A tyrosine on one helix of the YgjP-like metallopeptidase domain-containing protein from Pseudoalteromonas is the landmark of this binding site. Loops and short strands lie around it, and a neighboring histidine leads toward a second helix.

The target sequence is: MEFNYQLKLSKRRKTVAIKVHPSGVSVYAPQNICKTWLNDWVKSKQKWVLKKQNSVNEAPSDTLWSSKKIMVFGHKYDLVYGASKSEIDHDNHLVYLTSDWREHQATAILEVKQLFTEGLSEYLHFTLPKYKSLMQSDYKLLKVRFYKRRWGSLSSNGTLAFNCALLGTPKWVINYVIVHELAHYHVMAHNTAFWSIVSHFDQNYIDAKKYLNGYGRILKDW

The starting binder is a nanobody: QVQLVETGGGLVQPGGSLRLSCTASGFTVEESLMNWVRQAPGKGLEWLSLIFPGQGFTSYADSVKGRFTISRDNAKNTLYLQMNSLQPDDTAVYFCARMRPIFGRRGGNDFDHWGQGTQVTVSS

Backbone model:
């Protein structure tokens, strides 16, 4: 068994379930459950549990260079230096850079910013039209680039901007930033009206804000 | 020319009810983000409620949730605020207000047009 779990038995349950939390894994079952069957059933879910646990427990790296890893869509990818071209391989969770990381950190950071700009722009072109329509919002120009102190903005002249570093966060976090910035079409101030709009279109916004607060420490290395 | 005219204020005893109306001209209420706000004596503006354009989802400040209901009648181009279980601290001038889209704004206020206000007084 490659993971630990809490077993929670209940006289009222008729079914079994596995819930994966940041704090651990819980298995719920009827009190009269056959223990041999339950053990086999839990083992049969092991691959799924480990994958889900990695998704839930992956934390942002404190620095790009010390971990040899980088976050992409909320998952740790391995950095591979000295490649013939820079690219992101989502299937194998790899980020290829042409730079030698020990001697050319500033160049490697620029390569990462360019890859993240391209990747986030692609995600936004696919995703923004849905939110624009649902929220009855608009913008005139999309910009994606690195910002030291913010995740996004919508200006009065219609420029919608996103921090390229957002590609490192899970899609649900990126989607929160989309909802947040498009809500500024309707309400500029971060007042109760603003947050009522955000919460209607993204029920997870509190968790997304918390994730971004922890993730923001990586921006110091960029 | 954009105009908003509030009516329906008055004197009411604690626990009572009032319905405020806001008739709009020069624009379509259904296509706008419409709000109710109030200003109690000596206090700043307090946002109370909104109704979203089109599909019309509604939201409320915690101070009025469960007691106040925003609605609109698109045929009459009119916004409503139904106020129930009124208490003395609901005493204020009540305004309807339109939030305009960000593009074309001149200045920092989210509301671009206001009614004249209607006084609501809750006292025994």
């Amino acid at each position: 068994m490659e993971f630990n779990y809490q077993l929670k038995l209940s006289k009222r349950r008729k079914t079994v379930a596995i819930k994966v939390h940041p704090s651990g894994v819980s298995v719920y079952a009827p009190q009269n459950i056959c223990k041999t069957w339950l053990n086999d059933w839990v083992k049969s879910k092991q691959k799924w549990v480990l994958k889900k646990q990695n998704s839930v427990n992956e934390a942002p790296s404190d620095t790009l260079w010390s971990s040899k890893k980088i976050m992409v869509f909320g998952h740790k990818y391995d950095l591979v230096y000295g490649a013939s071209k820079s690219e992101i391989d989502h299937d194998n969770h790899l980020v290829y850079l042409t730079s030698d990381w020990r001697e050319h950190q500033a160049t490697a950071i620029l390569e990462v910013k360019q890859l993240f700009t391209e990747g986030l722009s692609e995600y936004l072109h696919f995703t923004l039209p849905k939110y624009k329509s649902l929220m009855q919002s608009d913008y005139k120009l999309l910009k994606v680039r690195f910002y030291k102190r913010r995740w996004g903005s919508l200006s009065s002249n219609g420029t919608l901007a996103f921090n390229c570093a957002l590609l490192g966060t899970p899609k649900w976090v990126i989607n929160y930033v989309i909802v947040h910035e498009l809500a500024h079409y309707h309400v500029m101030a971060h007042n109760t009206a603003f947050w009522s709009i955000v919460s209607h279109f993204d029920q997870n916004y509190i968790d997304a804000k918390k994730y971004l607060n922890g993730y923001g420490r990586i921006l110091k290395d960029w | 020319q954009v105009q908003l005219v509030e009516t329906g204020g008055g004197l009411v005893q604690p626990g009572g009810s009032l319905r405020l109306s806001c008739t709009a001209s020069g624009f379509t209420v259904e296509e706008s983000l419409m709000n109710w706000v109030r200003q109690a004596p000596g206090k700043g503006l307090e946002w109370l409620s909104l109704i979203f354009p089109g599909q019309g989802f509604t939201s409320y400040a915690d101070s009025v949730k469960g007691r106040f209901t925003i609605s609109r009648d698109n045929a009459k181009n009119t916004l409503y605020l139904q106020m129930n279980s009124l208490q003395p601290d609901d005493t204020a001038v009540y305004f309807c207000a339109r939030m305009r889209p960000i593009f074309g704004r001149r200045g920092g206020n989210d509301f671009d047009h206001w009614g004249q206000g209607t006084q609501v007084t809750v006292s025994s």

Every structure and outcome here is computed, so each describes what a model expects, with nothing measured. Numbering is sequential along each chain, without an antibody scheme.

At the start, the binder's CDR3 loop gathers around that tyrosine, Tyr185, while CDR2 covers the target helix bearing Ile197, His200 and Phe201. Each step alters the best design so far and is judged against it.

Problem: What does serine in place of Pro53 do in the binder's CDR2?

Solution: Predicted binding is reduced. Proline only grazes target Gln136, whereas serine hydrogen bonds to it through both backbone and side chain. However, binder Asp110 loses its hydrogen bond to the backbone of target Ala189, which may offset the local gain. Proline stays.

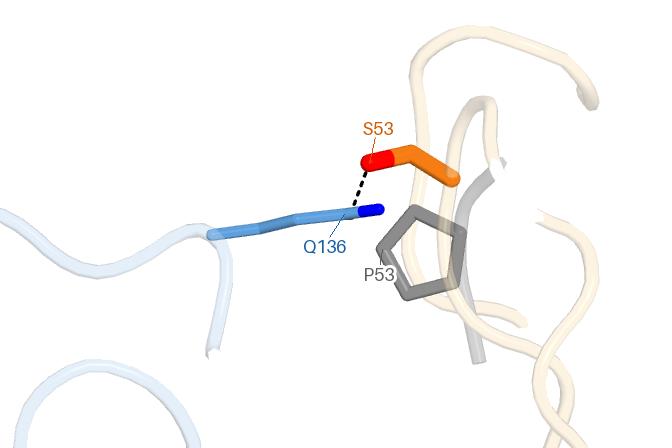
Serine in place of Pro53 beside target Gln136, with the old side chain gray, the new one orange and the target blue. These views use one predicted model apiece and draw its polar contacts as dashes; the description keeps to bonds found in a majority of the models.

Problem: How does the binder fare with aspartate in place of Leu50 and asparagine in place of Gly54 in CDR2, plus leucine in place of Ile102 in CDR3?

Solution: The set is computed to be strongly unfavorable and is dropped. No reliable pose emerges, leaving only the old contacts to read. Leu50 rests on target Ala193 and Ile197, Gly54 brushes Gln136, and Ile102 fits among Leu154, Ser156, Tyr185 and Met188. Burying a charge at position 50 could be costly, but the three effects cannot be separated.

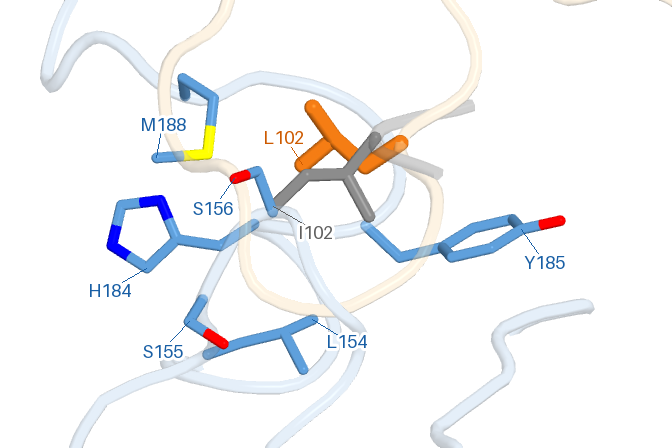
Leucine in place of Ile102, laid onto the earlier pose, near target Leu154, Ser156, Tyr185 and Met188.

Problem: What about lysine in place of Gly54 on its own?

Solution: Predicted binding is improved, and the lysine is carried forward. Its long side chain lies against target Gln136, which glycine scarcely reaches. Its binder neighbors gain hydrogen bonds too: the Pro53 backbone to Gln136, and Gln55 to both Gln136 and the backbone of target Leu134. Lysine seems to settle this stretch of CDR2 against the target.

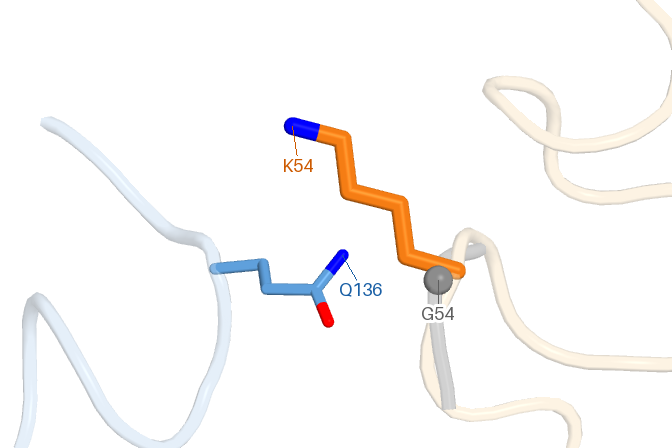
Lysine in place of Gly54, next to target Gln136.

Problem: What happens with serine in place of Phe103 in CDR3?

Solution: This change is predicted to be severely damaging, so phenylalanine remains. The ring contacts target Asp138, Tyr139, Lys140, Gly158 and Tyr185, while serine, probably too small to span them, finds no lasting partner. In CDR2, Pro53 and Gln55 also lose their hydrogen bonds to target Gln136.

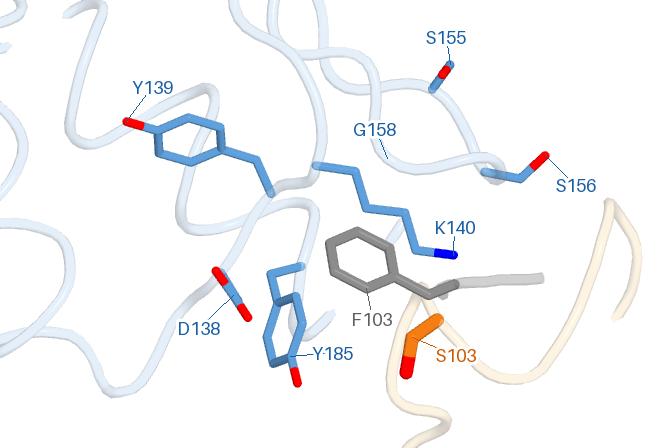
Serine in place of Phe103, with target Asp138, Tyr139, Lys140, Gly158 and Tyr185.

Problem: How does CDR2 respond to threonine in place of Phe57?

Solution: Predicted binding is sharply reduced, and the change is discarded. Phenylalanine covers target Ile197, His200 and Phe201, but threonine reaches only His200. Framework Trp47 gains target Ser196, yet binder Leu50, Phe52 and Lys54 lose their packing against Ala193, Met135 and Gln136, respectively. A small polar side chain appears to cover this helix poorly.

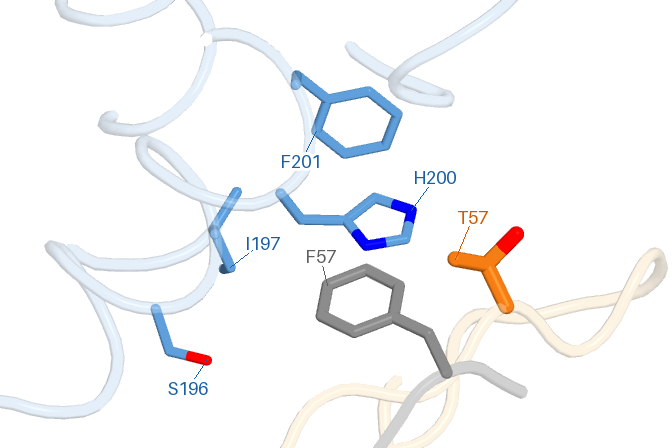
Threonine in place of Phe57, facing target Ser196, Ile197, His200 and Phe201.

Problem: And isoleucine in place of Phe57?

Solution: It is computed to be unfavorable, though less so than threonine, and is not kept. Isoleucine holds target His200 and Phe201 but gives up Ile197, with the same shifts elsewhere as in the previous step. Its larger nonpolar surface may explain the milder penalty.

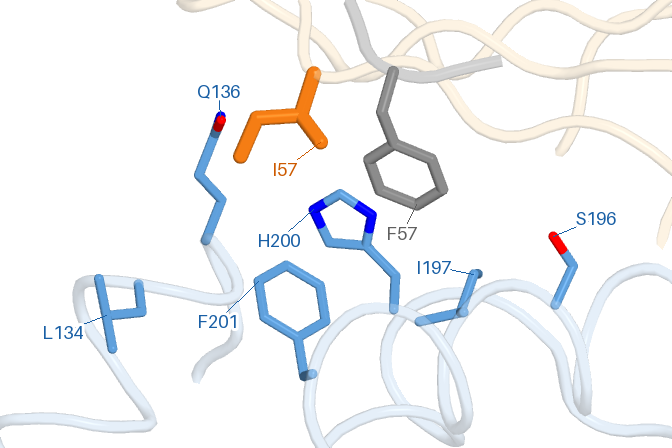
Isoleucine in place of Phe57, with target Gln136, Ile197, His200 and Phe201.

Problem: What comes of leucine in place of Phe57 and arginine in place of Ser59 in CDR2, with serine in place of Gly107 in CDR3?

Solution: The combination is predicted to be advantageous and becomes the best design so far. Like isoleucine, Leu57 keeps target His200 and Phe201 and loses Ile197. Where Ser59 hardly meets target Ser196, Arg59 hydrogen bonds to its backbone and lies against both it and His200. Ser107 skims target Met188, where glycine had no stable contact.

Elsewhere, binder Trp47 gains Ser196, Leu50 loses Ala193, and Phe52 loses Met135 and Gln136. Arginine's reach is a plausible source of the benefit, but no variant tests it alone.

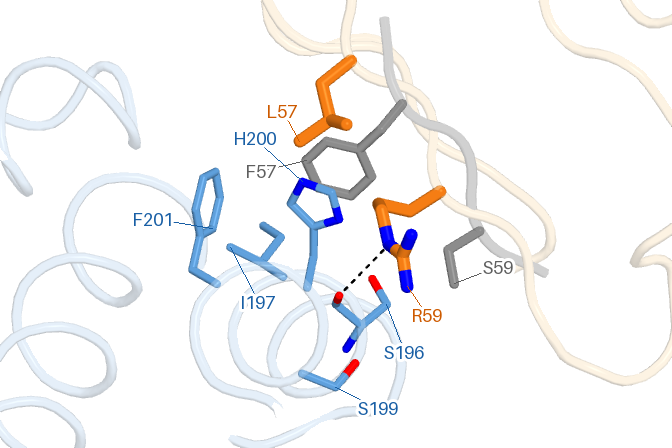
Leucine in place of Phe57 and arginine in place of Ser59, along target Ser196, Ile197, His200 and Phe201.

Problem: What is the effect of histidine in place of Phe52 in CDR2, with serine in place of Met99 and phenylalanine in place of Gly108 in CDR3?

Solution: Predicted binding is greatly reduced, and none of these changes is retained. The model cannot place the variant with confidence. Beforehand, Phe52 sits on target His186 and Ile197, Met99 leans on Val187, and Gly108 just reaches Met188. Making two nonpolar contacts more polar may hurt, as may adding bulk at a glycine.

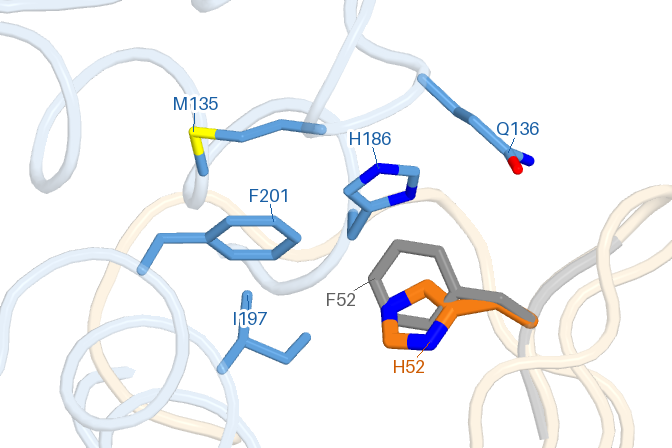
Histidine in place of Phe52, laid onto the earlier pose, near target Met135, His186, Ile197 and Phe201.

Problem: What if histidine in place of Phe52 comes instead with asparagine in place of Gln55 and arginine in place of Ile102?

Solution: This too is computed to be highly unfavorable and is set aside, with no dependable pose to inspect. Gln55 has only a glancing contact with target Gln136 to lose. Ile102, though, nestles against target Ser156, Tyr185 and Met188, where a long, charged arginine may fit badly. The histidine could also be responsible.

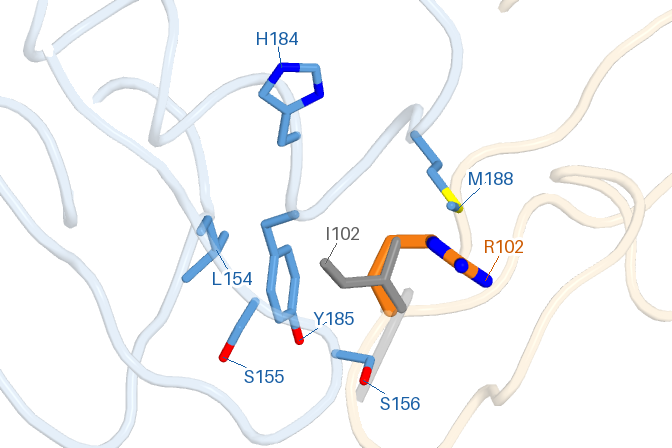
Arginine in place of Ile102, with target Leu154, Ser156, Tyr185 and Met188.

Problem: How does methionine in place of Phe103 compare?

Solution: The model predicts heavy damage to binding, so the ring stays. Methionine retains target Asp138, Gly158 and Tyr185 but misses Tyr139, Lys140 and Leu154. The backbone hydrogen bond between binder Gly104 and target Ser156 also disappears. Taken with the serine result, this suggests that the ring's broad, flat shape matters beyond simple hydrophobicity.

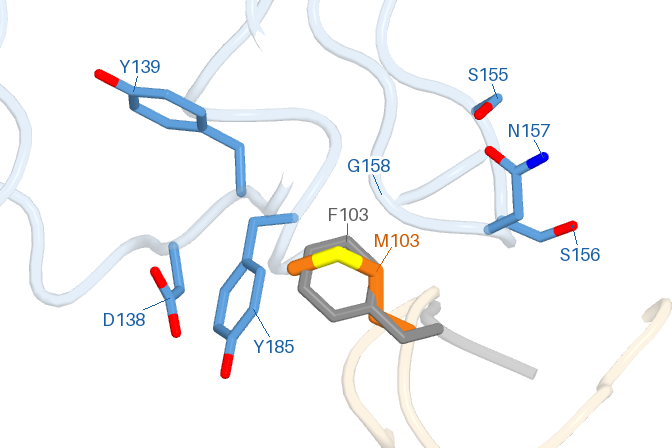
Methionine in place of Phe103, among target Asp138, Tyr139, Ser156, Gly158 and Tyr185.

Problem: What follows from tyrosine in place of Phe52, asparagine in place of Arg59 and threonine in place of Phe103?

Solution: Predicted binding is steeply reduced, and the set is rejected. The pose is too uncertain to give new contacts. Removing the Phe103 ring from beside target Tyr185 is a likely contributor, given the single changes there. The shorter asparagine may also forfeit arginine's hold on target Ser196 and His200.

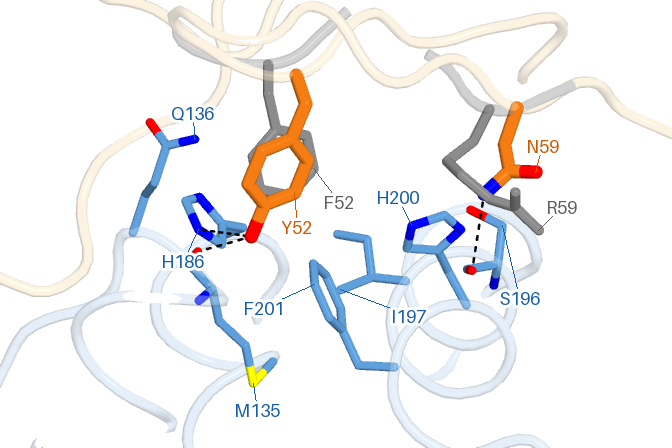
Tyrosine in place of Phe52 and asparagine in place of Arg59, with target His186, Ser196, Ile197 and His200.

Problem: What does tyrosine in place of Pro53 bring to CDR2?

Solution: It is predicted to be tolerated, with binding essentially unchanged. The backbone hydrogen bond to target Gln136 survives, and tyrosine adds packing and a hydrogen bond with target His186. The contacts do not explain why this yields no gain. The best design so far keeps its proline.

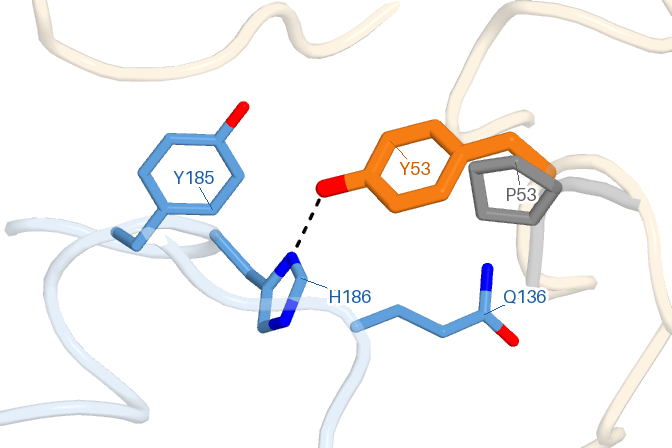
Tyrosine in place of Pro53, near target Gln136, Tyr185 and His186.

Problem: How do tyrosine in place of Phe52, glutamine in place of Lys54 and, in CDR3, valine in place of Asp110 act together?

Solution: They are computed to be very unfavorable and are left behind. No trustworthy pose is found. By now Lys54 only brushes target Gln136, but Asp110 rests against Val187 and Met188 and hydrogen bonds to the backbone of Met188 and Ala189. Valine's side chain cannot make those bonds, and tyrosine's hydroxyl may crowd position 52, so either could contribute.

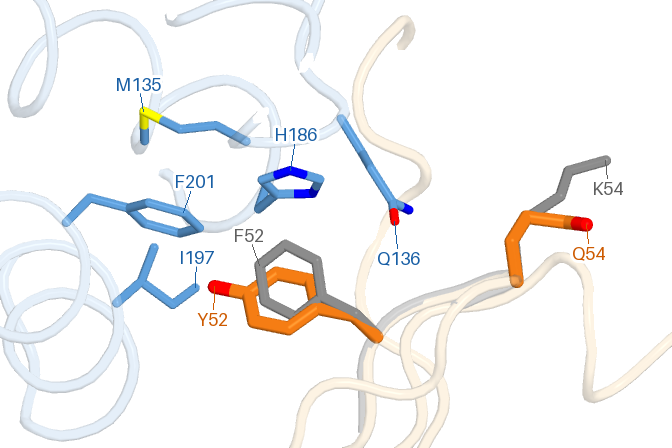
Tyrosine in place of Phe52 and glutamine in place of Lys54, laid onto the earlier pose, near target Gln136, His186 and Ile197.

Problem: What about methionine in place of Leu33 in CDR1, alongside methionine in place of Phe52 and asparagine in place of Ile102?

Solution: Predicted binding is reduced, and the best design so far stands. Met33 keeps leucine's contact with target His186 and adds Ile197, while Met52 keeps His186 and loses Ile197. Asn102 merely grazes target Tyr185, without isoleucine's packing or backbone hydrogen bond. That looks like the main loss, although this step does not isolate it.

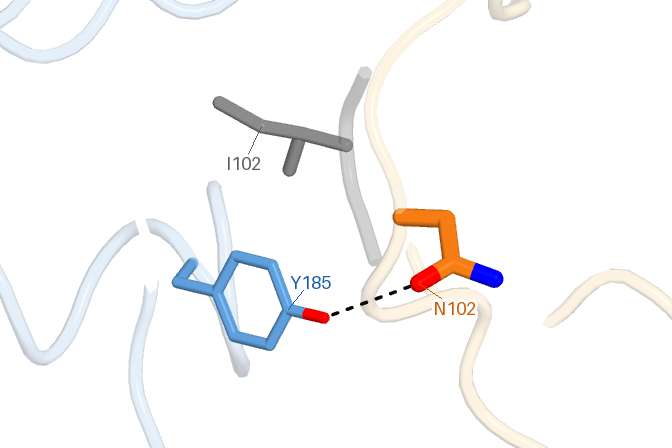
Asparagine in place of Ile102 beside target Tyr185, with the old binder laid onto the new pose.

Problem: How does CDR3 take tyrosine in place of Pro101, histidine in place of Ile102 and glutamine in place of Asp110?

Solution: The trio is predicted to be highly damaging and is not adopted. Tyr101 keeps proline's contact with target Tyr185, adds Ser156 and Met188, and hydrogen bonds to the Ser156 backbone. His102, however, retains only a faint touch on Ser156, and Gln110 trades aspartate's contacts for a hydrogen bond to target Asn191. The new contacts apparently cannot replace the old arrangement.

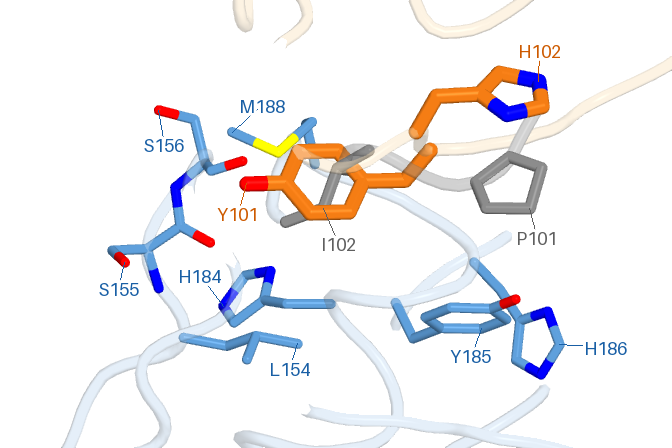
Histidine in place of Ile102 and tyrosine in place of Pro101, with target Ser156, Tyr185 and Met188.

The best design overall carries lysine in place of Gly54, leucine in place of Phe57, arginine in place of Ser59 and serine in place of Gly107. Its predicted binding is greatly improved over the start, and its interface is modelled with confidence.

Its sequence is: QVQLVETGGGLVQPGGSLRLSCTASGFTVEESLMNWVRQAPGKGLEWLSLIFPKQGLTRYADSVKGRFTISRDNAKNTLYLQMNSLQPDDTAVYFCARMRPIFGRRSGNDFDHWGQGTQVTVSS

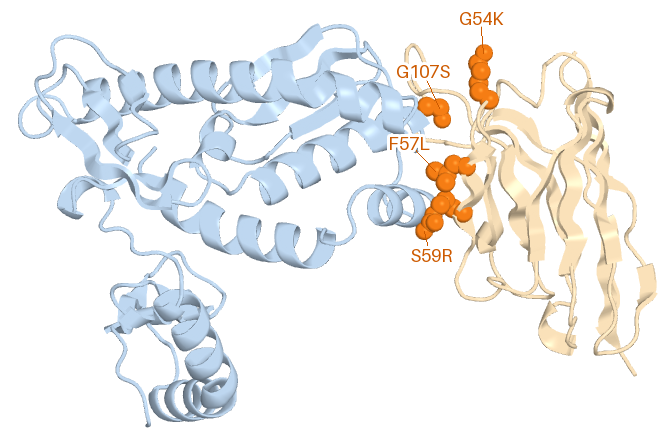
The whole final complex, with the target pale blue, the binder pale orange and side chains that differ from the start as orange spheres.

The predictions favor a binder whose CDR3 wraps target Tyr185. The clearest preference is for phenylalanine at binder position 103, where neither serine nor methionine suffices. They also favor nonpolar Ile102, with its backbone bond to Tyr185, and Asp110, bonding to the target backbone at Met188 and Ala189. Evidence for these two comes only from combined changes, as it does for binder Phe52 over target His186 and Ile197.

In CDR2, the predictions favor lysine at 54 near target Gln136, proline or tyrosine over serine at 53, and a sizable nonpolar residue at 57 against target His200 and Phe201, with leucine doing well alongside Arg59 and Ser107. They argue against small polar residues at 57 and 103 and, less certainly, against polar or charged replacements at 50, 52 and 102.